# Substitutions in a nanobody against a surface-adhesin protein E-like domain

The target was a surface-adhesin protein E-like domain-containing protein from Pseudomonadota.

Target sequence: MCKWTCVTVLLALLAGGQALAAEWSPLKIDEHTVREVDKASIARIGPTVMFTARHTFADLNEYKVKRHEAKYLQIQYRANCDSRILAQLATAAYDEKMVLISKLQIQSPQDAPITKGSIDELMLNFVCNGGK

Starting nanobody, numbered sequentially along the chain: QVQLQESGGGLVQAGGSLRLSCTYSGQTSGIYALGWFRQAPGKERETVATIRYSDGRTQYADAVKGRFTISRDNAKDTVYLEMNSLKPEDTAVYYCASALDPSGGAGFVNWGQGTQVTVSS

A model of the two together, with the target as the first chain:
């Protein structure tokens, strides 16, 4: 049985190989989703921060991939706190039982300025302020 | 890959109206959402409006609510931005973009070249 440790280990290997228990901090909760950052995933080198976020869907109709209803979407990010840019590096979608549906590595991640008023701004401010 | 092309930008007097169009093509079966974004000189790029591909659920920036409308024509693979009651503050390059998943703003990974909108006083 590998329901919770396998998922954490896969994403943590991208973030420097530590297999720590996730420490999800909710940043935004609405009727459709809960959006969280894993505080344990936050790894900073100078202005650059690597971290993992999770998007939990309240309704199984919110996101479908490969004909399966996703309950969770985990996203690996790279942020630059000085230039305020963010890149999506990888995603993994999971069903309600935490079984992997789809995993995507972004081959050429593009740094983009954050969009004001978006969840990206909330995530950037959170991780650049030490996970607070 | 999804290819996006904006049109309809131009010069308009304050209080006027303009409609932007964005035609998307290529591998469109993977589109989760489409959106309009804008960037004025020296400013950060900001979300204007988004529309979810599957059911048309929309979101708007507070600054444009009640004035701008995003819509999609399924038959023409085109997304529109209807801009009414334009203000000089709306002056920017407007970009169309598509997202593959609901991850957020950084999930918009395909971008058009942009179209200039200039609102004169």

All structures and binding outcomes here were computed, and none was measured by experiment.

## Round 1: Tyr32 to His, Arg57 to Lys, Pro102 to Ala

With histidine in place of the binder's Tyr32, lysine in place of Arg57 and alanine in place of Pro102, predicted affinity decreased sharply. No reliable complex emerged. In CDR1, Tyr32 had rested against target Tyr63; in CDR2, Arg57 had formed a salt bridge with target Glu62; and in CDR3, Pro102 had nestled among target Phe57, Tyr63 and Leu73. Any of these changes could have been responsible.

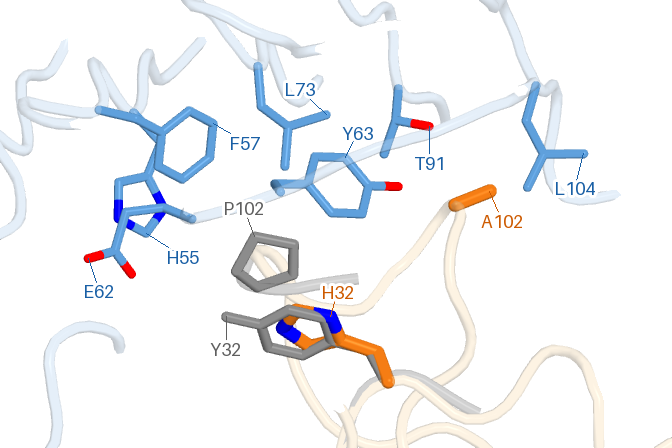
Binder Ala102 and His32 overlaid on the earlier pose near target Phe57 and Tyr63, with old side chains gray, new ones orange and target residues blue. Here and below, any dashes link polar atoms that lie close in one sampled model; only those that persist from model to model count as bonds in the text.

## Round 2: Leu100 to Val

Valine in place of Leu100 in CDR3 left computed binding essentially unchanged. Both side chains only grazed target Tyr63, so shortening this one probably sacrificed little, although binder Asp101 lost its contact with that ring.

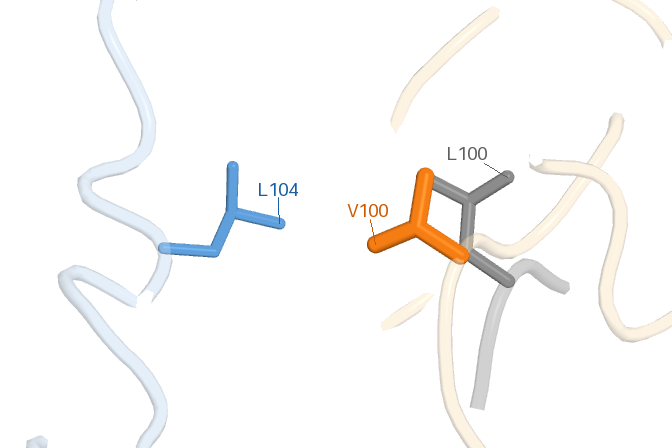
Valine in place of binder Leu100, with target Leu104.

## Round 3: Tyr32 to Ala

Alanine in place of Tyr32 made the modelled interface deteriorate severely, leaving no dependable binding mode. A methyl group offers little of an aromatic ring's surface, which suggested that the contact with target Tyr63 helped anchor the binder.

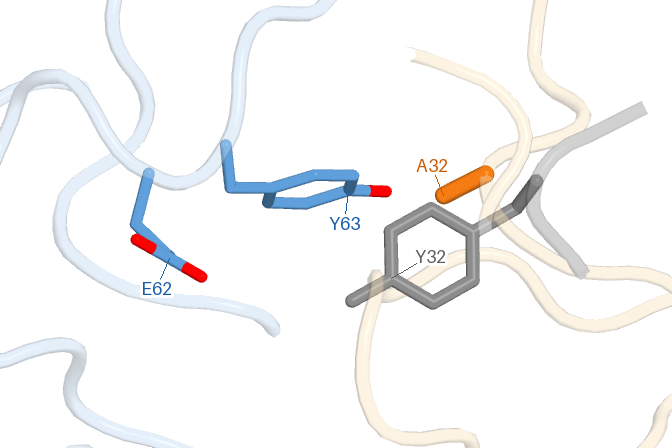
Alanine in place of binder Tyr32, near target Glu62 and Tyr63.

## Round 4: Tyr32 to Met, Pro102 to Trp, Ala106 to Asn

Computed binding went far down with methionine in place of Tyr32, tryptophan in place of Pro102 and asparagine in place of Ala106. The binder could not be placed with confidence. Tyr32's ring was gone, and larger residues had replaced both the enclosed proline and the CDR3 alanine lying against target Leu86. Their separate effects were unknown.

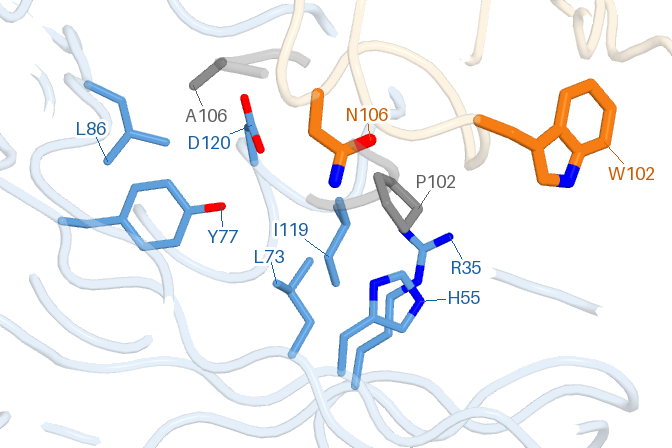
Binder Asn106 and Trp102 overlaid on the earlier pose, near target His55, Leu73 and Leu86.

## Round 5: Ser103 to Trp

Tryptophan in place of Ser103 in CDR3 held predicted affinity about level. Serine had touched target Ile75 and hydrogen-bonded to Tyr77 and Gln88; in a shifted pose, tryptophan met target Thr33, His55 and Ile119 instead. Binder Gly30 and Tyr32 gained hydrogen bonds to target Tyr63 and Glu62 respectively, while binder Arg57 lost its salt bridge. Gains and losses apparently balanced.

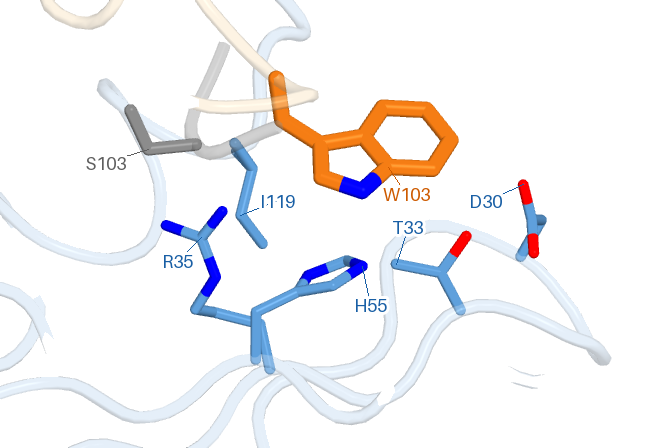
Tryptophan in place of binder Ser103 near target Thr33, His55 and Ile119, with the old binder overlaid on the new pose.

## Round 6: Ser103 to Val

With valine in place of Ser103, the modelled interface improved. Serine's hydrogen bonds gave way to a hydrophobic contact with target Ile119, and the pose shifted, with the same CDR1 gains and Arg57 losses as in round 5. A compact nonpolar side chain may have fitted more easily than tryptophan. This variant became the parent sequence.

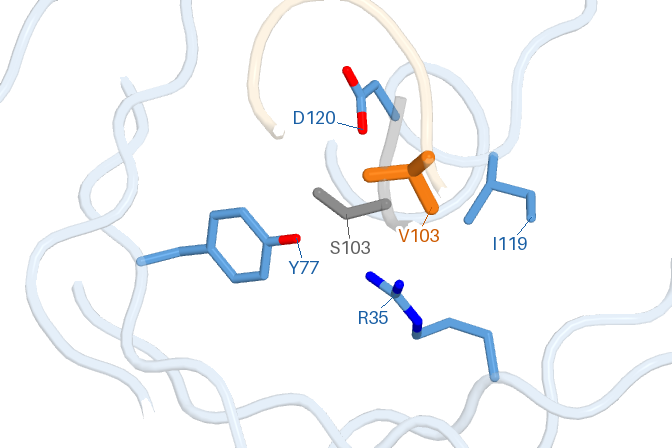
Valine in place of binder Ser103 near target Tyr77 and Ile119, with the old binder overlaid on the new pose.

## Round 7: Asp101 to Asn

Predicted affinity decreased with asparagine in place of Asp101. In the parent's pose, aspartate had formed a salt bridge with target Arg35 and hydrogen bonds with Tyr77 and Gln88. The neutral amide kept the Gln88 bond and touched target Leu73, but lost the charge pairing, a plausible cost in this setting.

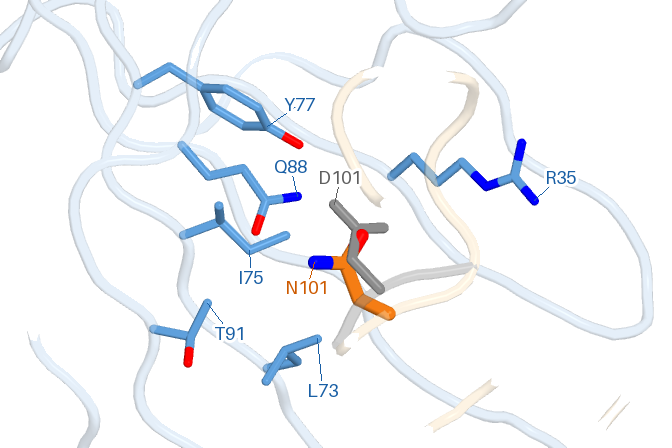
Asparagine in place of binder Asp101, near target Arg35, Leu73 and Gln88.

## Round 8: Gly30 to Asn, Asp101 to Asn, Gly104 to Asn

When asparagine stood in place of each of Gly30, Asp101 and Gly104, computed binding went down. The pose moved, position 30 lost its backbone hydrogen bond to target Tyr63, and the salt bridge to target Arg35 disappeared. Binder Asn104 merely brushed the surface around target Asp120, apparently offering little compensation.

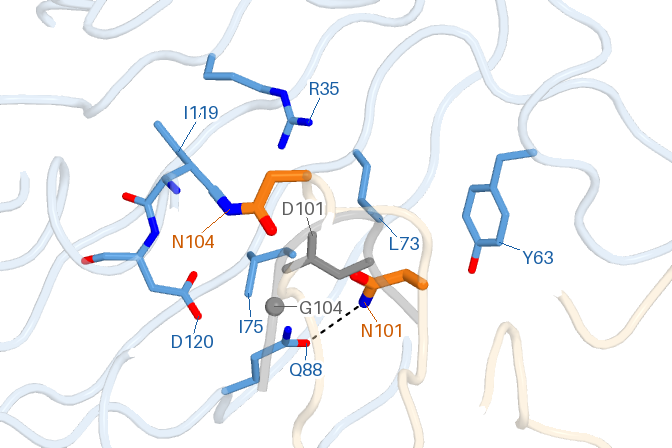
Binder Asn101 and Asn104, near target Arg35, Gln88 and Asp120.

## Round 9: Leu100 to Val, Asp101 to Asn, Gly104 to Asn

The modelled interface deteriorated with valine in place of Leu100 and asparagine in place of both Asp101 and Gly104. Leucine had by now reached target Thr91, Leu104 and Ile106; in a shifted pose, valine kept only Leu104 and added a backbone hydrogen bond to target Tyr63. The Arg35 salt bridge was again absent, and binder Asn104 remained only loosely engaged.

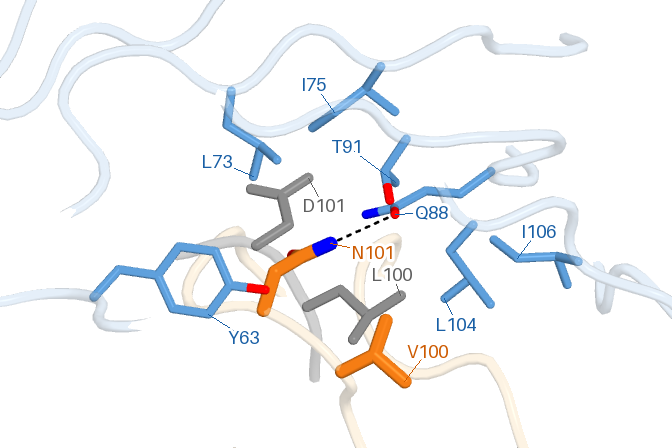
Binder Asn101 and Val100, near target Tyr63, Gln88 and Leu104.

## Round 10: Gly107 to Arg

Arginine in place of Gly107 in CDR3 brought a large decrease in predicted affinity, with no trustworthy docking arrangement. Glycine had scarcely touched target Gln88, so lost contacts did not explain the result.

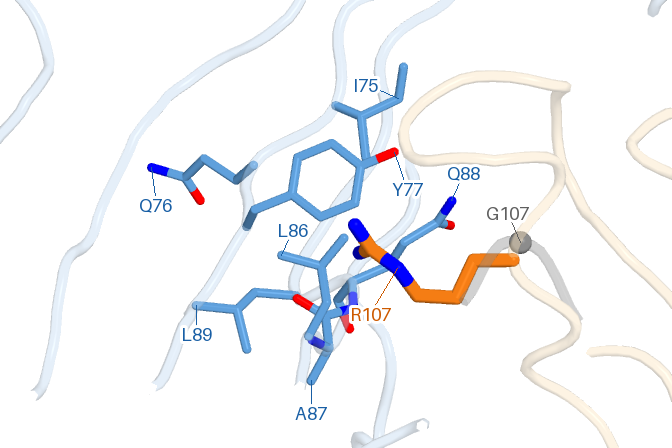
Binder Arg107 overlaid on the earlier pose, near target Leu86 and Gln88.

## Round 11: Gly30 to Asn

With asparagine in place of Gly30, computed binding went down. The binder's placement became uncertain. Glycine allows unusual backbone angles and may have enabled this parent's hydrogen bond to target Tyr63, which Asn30 had also lacked in round 8.

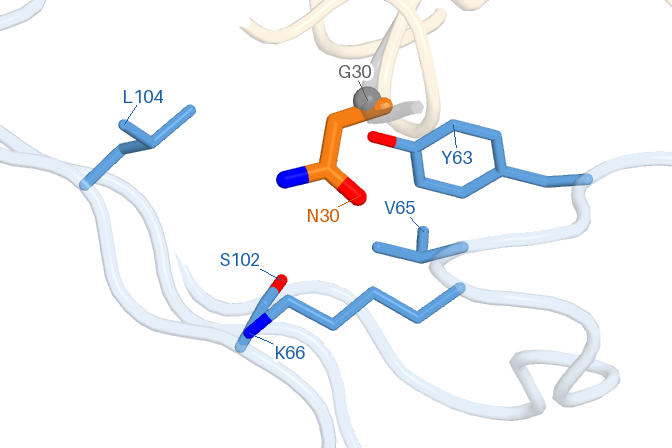
Binder Asn30 overlaid on the earlier pose, near target Tyr63 and Val65.

## Round 12: Asp101 to Asn, Gly105 to Ala, Gly107 to Arg

With asparagine in place of Asp101, alanine in place of Gly105 and arginine in place of Gly107, predicted affinity increased greatly. The pose shifted. Asn101 exchanged the salt bridge for contacts with target Tyr63 and Leu73, Ala105 gained a backbone hydrogen bond to target Asp120, and Arg107 only skimmed target Gln88. Binder Leu100 and Pro102 engaged target Tyr63, and Val103 reached target His55, although CDR1 gave up hydrogen bonds.

Asn101 and Arg107 had each been unfavorable alone, and Ala105 was never tried alone, so the credit belonged to the combination. Replacing flexible glycines may have favored a different loop shape. All three substitutions entered the parent sequence.

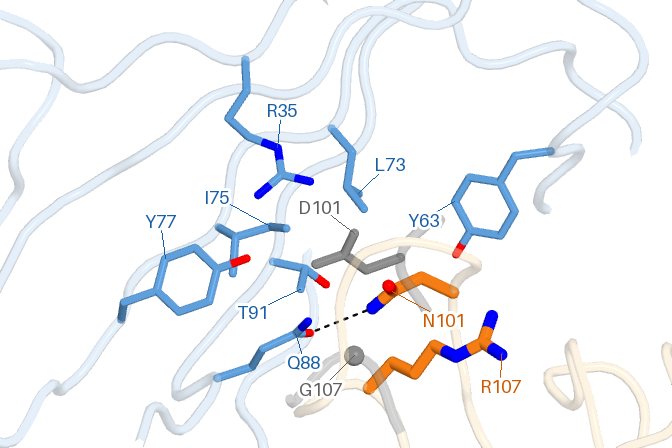
Binder Asn101 and Arg107, near target Tyr63, Leu73 and Gln88.

## Round 13: Leu100 to Val, Gly104 to Asn, Phe108 to Trp

Computed binding went up with valine in place of Leu100, asparagine in place of Gly104 and tryptophan in place of Phe108. Valine preserved leucine's contacts, and position 108 remained marginal beside target Gln110. Unlike glycine, Asn104 hydrogen-bonded to target Tyr77, Gln88 and Asp120, while binder Ala105 lost its Asp120 bond. An amide both donates and accepts hydrogen bonds, making this network a plausible but unisolated contributor, one that had not formed in rounds 8 and 9. This became the parent sequence.

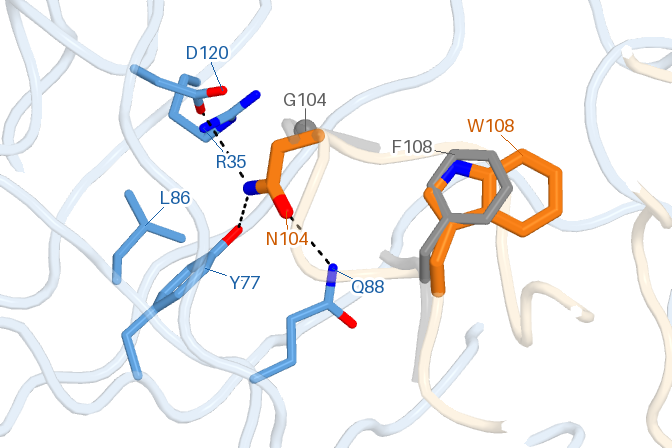
Binder Asn104 and Trp108, with target Tyr77, Gln88 and Asp120.

## Round 14: Tyr32 to His, Pro102 to Met, Ala106 to Thr

Histidine in place of Tyr32, methionine in place of Pro102 and threonine in place of Ala106 sent computed binding steeply down. No convincing complex remained. Tyr32 and Pro102 had both leaned on target Tyr63, and Ala106 on target Leu86 and Ala87, so several close fits were changed at once.

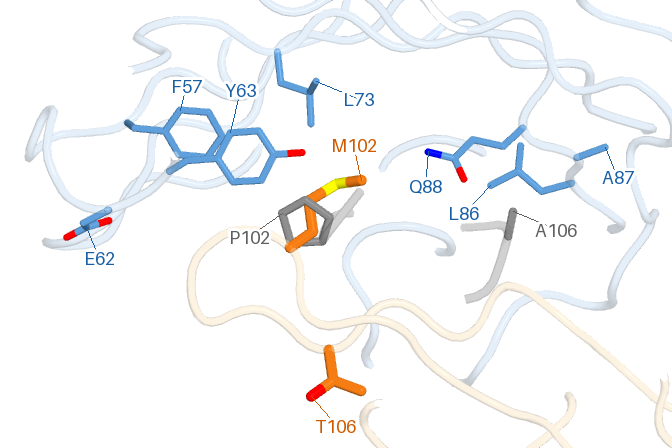
Binder Met102 and Thr106 overlaid for no particular pose comparison, near target Phe57, Tyr63 and Leu86.

## Round 15: Asn104 to Arg, Ala106 to Ile, Arg107 to Gly

The modelled interface deteriorated greatly with arginine in place of Asn104, isoleucine in place of Ala106 and glycine in place of Arg107. Arg104 found no lasting partner, and binder Val103 lost target Phe57 and Gln88. Ile106 added contacts with target Tyr77 and Gln88, while position 107 stayed peripheral. Losing the asparagine's network was a likely factor, though not separable from the other changes.

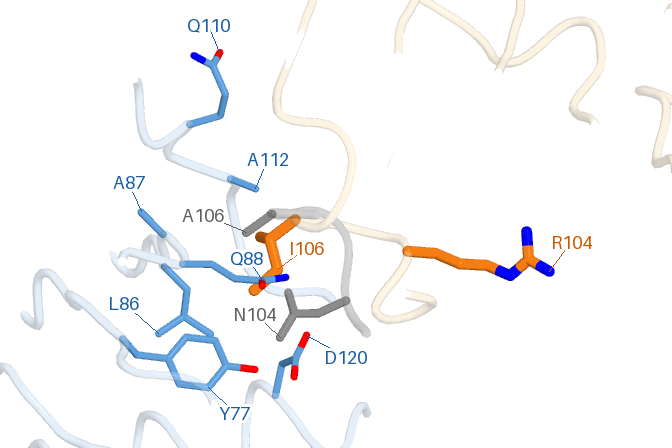
Binder Ile106 and Arg104, near target Tyr77, Gln88 and Asp120.

## Round 16: Ala105 to Trp

Predicted affinity decreased markedly with tryptophan in place of Ala105. Like alanine, it made only glancing contact around target Ala112 and Pro113, but neighboring binder Asn104 lost its hydrogen bond to target Asp120. The bulky ring may have disturbed the loop while gaining little itself.

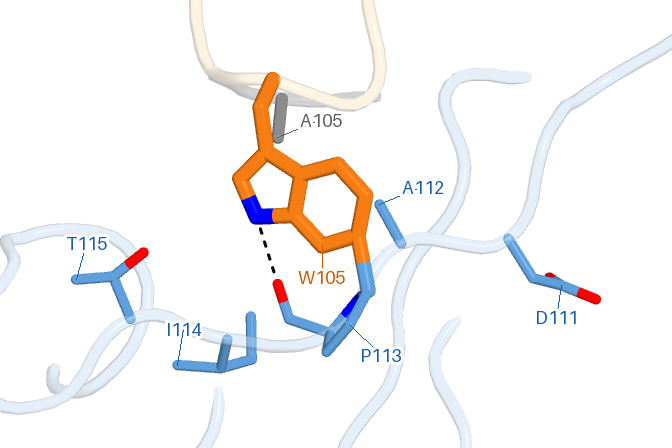
Tryptophan in place of binder Ala105, near target Ala112, Pro113 and Thr115.

## Round 17: Tyr32 to Pro, Val100 to Tyr, Asn101 to Lys

With proline in place of Tyr32, tyrosine in place of Val100 and lysine in place of Asn101, the modelled interface deteriorated drastically. The binder's position could not be established. All three original residues had engaged target Tyr63, so disruption there was plausible, but no single substitution could be blamed.

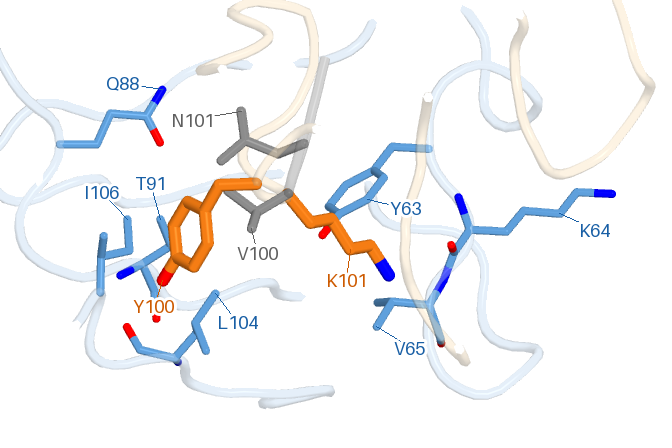
Binder Lys101 and Tyr100 overlaid on the earlier pose, near target Tyr63, Gln88 and Leu104.

## The resulting design

The round 13 design was best overall, with a confidently modelled interface and far higher predicted affinity than the start. It carried Val100, Asn101, Val103, Asn104, Ala105, Arg107 and Trp108, all in CDR3.

Final sequence: QVQLQESGGGLVQAGGSLRLSCTYSGQTSGIYALGWFRQAPGKERETVATIRYSDGRTQYADAVKGRFTISRDNAKDTVYLEMNSLKPEDTAVYYCASAVNPVNAARWVNWGQGTQVTVSS

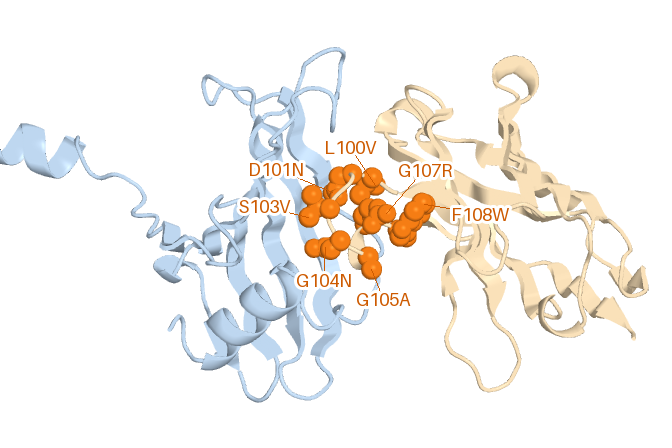
The final complex, with the target pale blue, the binder pale orange and side chains differing from the start as orange spheres.

## What the predictions favor against this target

The predictions favored surrounding target Tyr63 with binder Tyr32, the Val100 backbone, Asn101 and Pro102. Every variant lacking Tyr32 fared far worse, as did those lacking Pro102, although proline was never replaced alone. Compact hydrophobic side chains suited the nearby surfaces: binder Val103 against target His55, Phe57 and Ile75, Val100 against target Leu104, and Ala106 against target Leu86 and Ala87.

At the polar patch of target Tyr77, Gln88 and Asp120, the models favored an amide at binder position 104, with Asn101 also bonding to Gln88. These asparagines appeared in improved designs only alongside Ala105 and Arg107, so the loop is best treated as a unit. The predictions argued against removing the aromatic ring at 32, adding bulk at 105, or introducing Asn101 or Arg107 alone.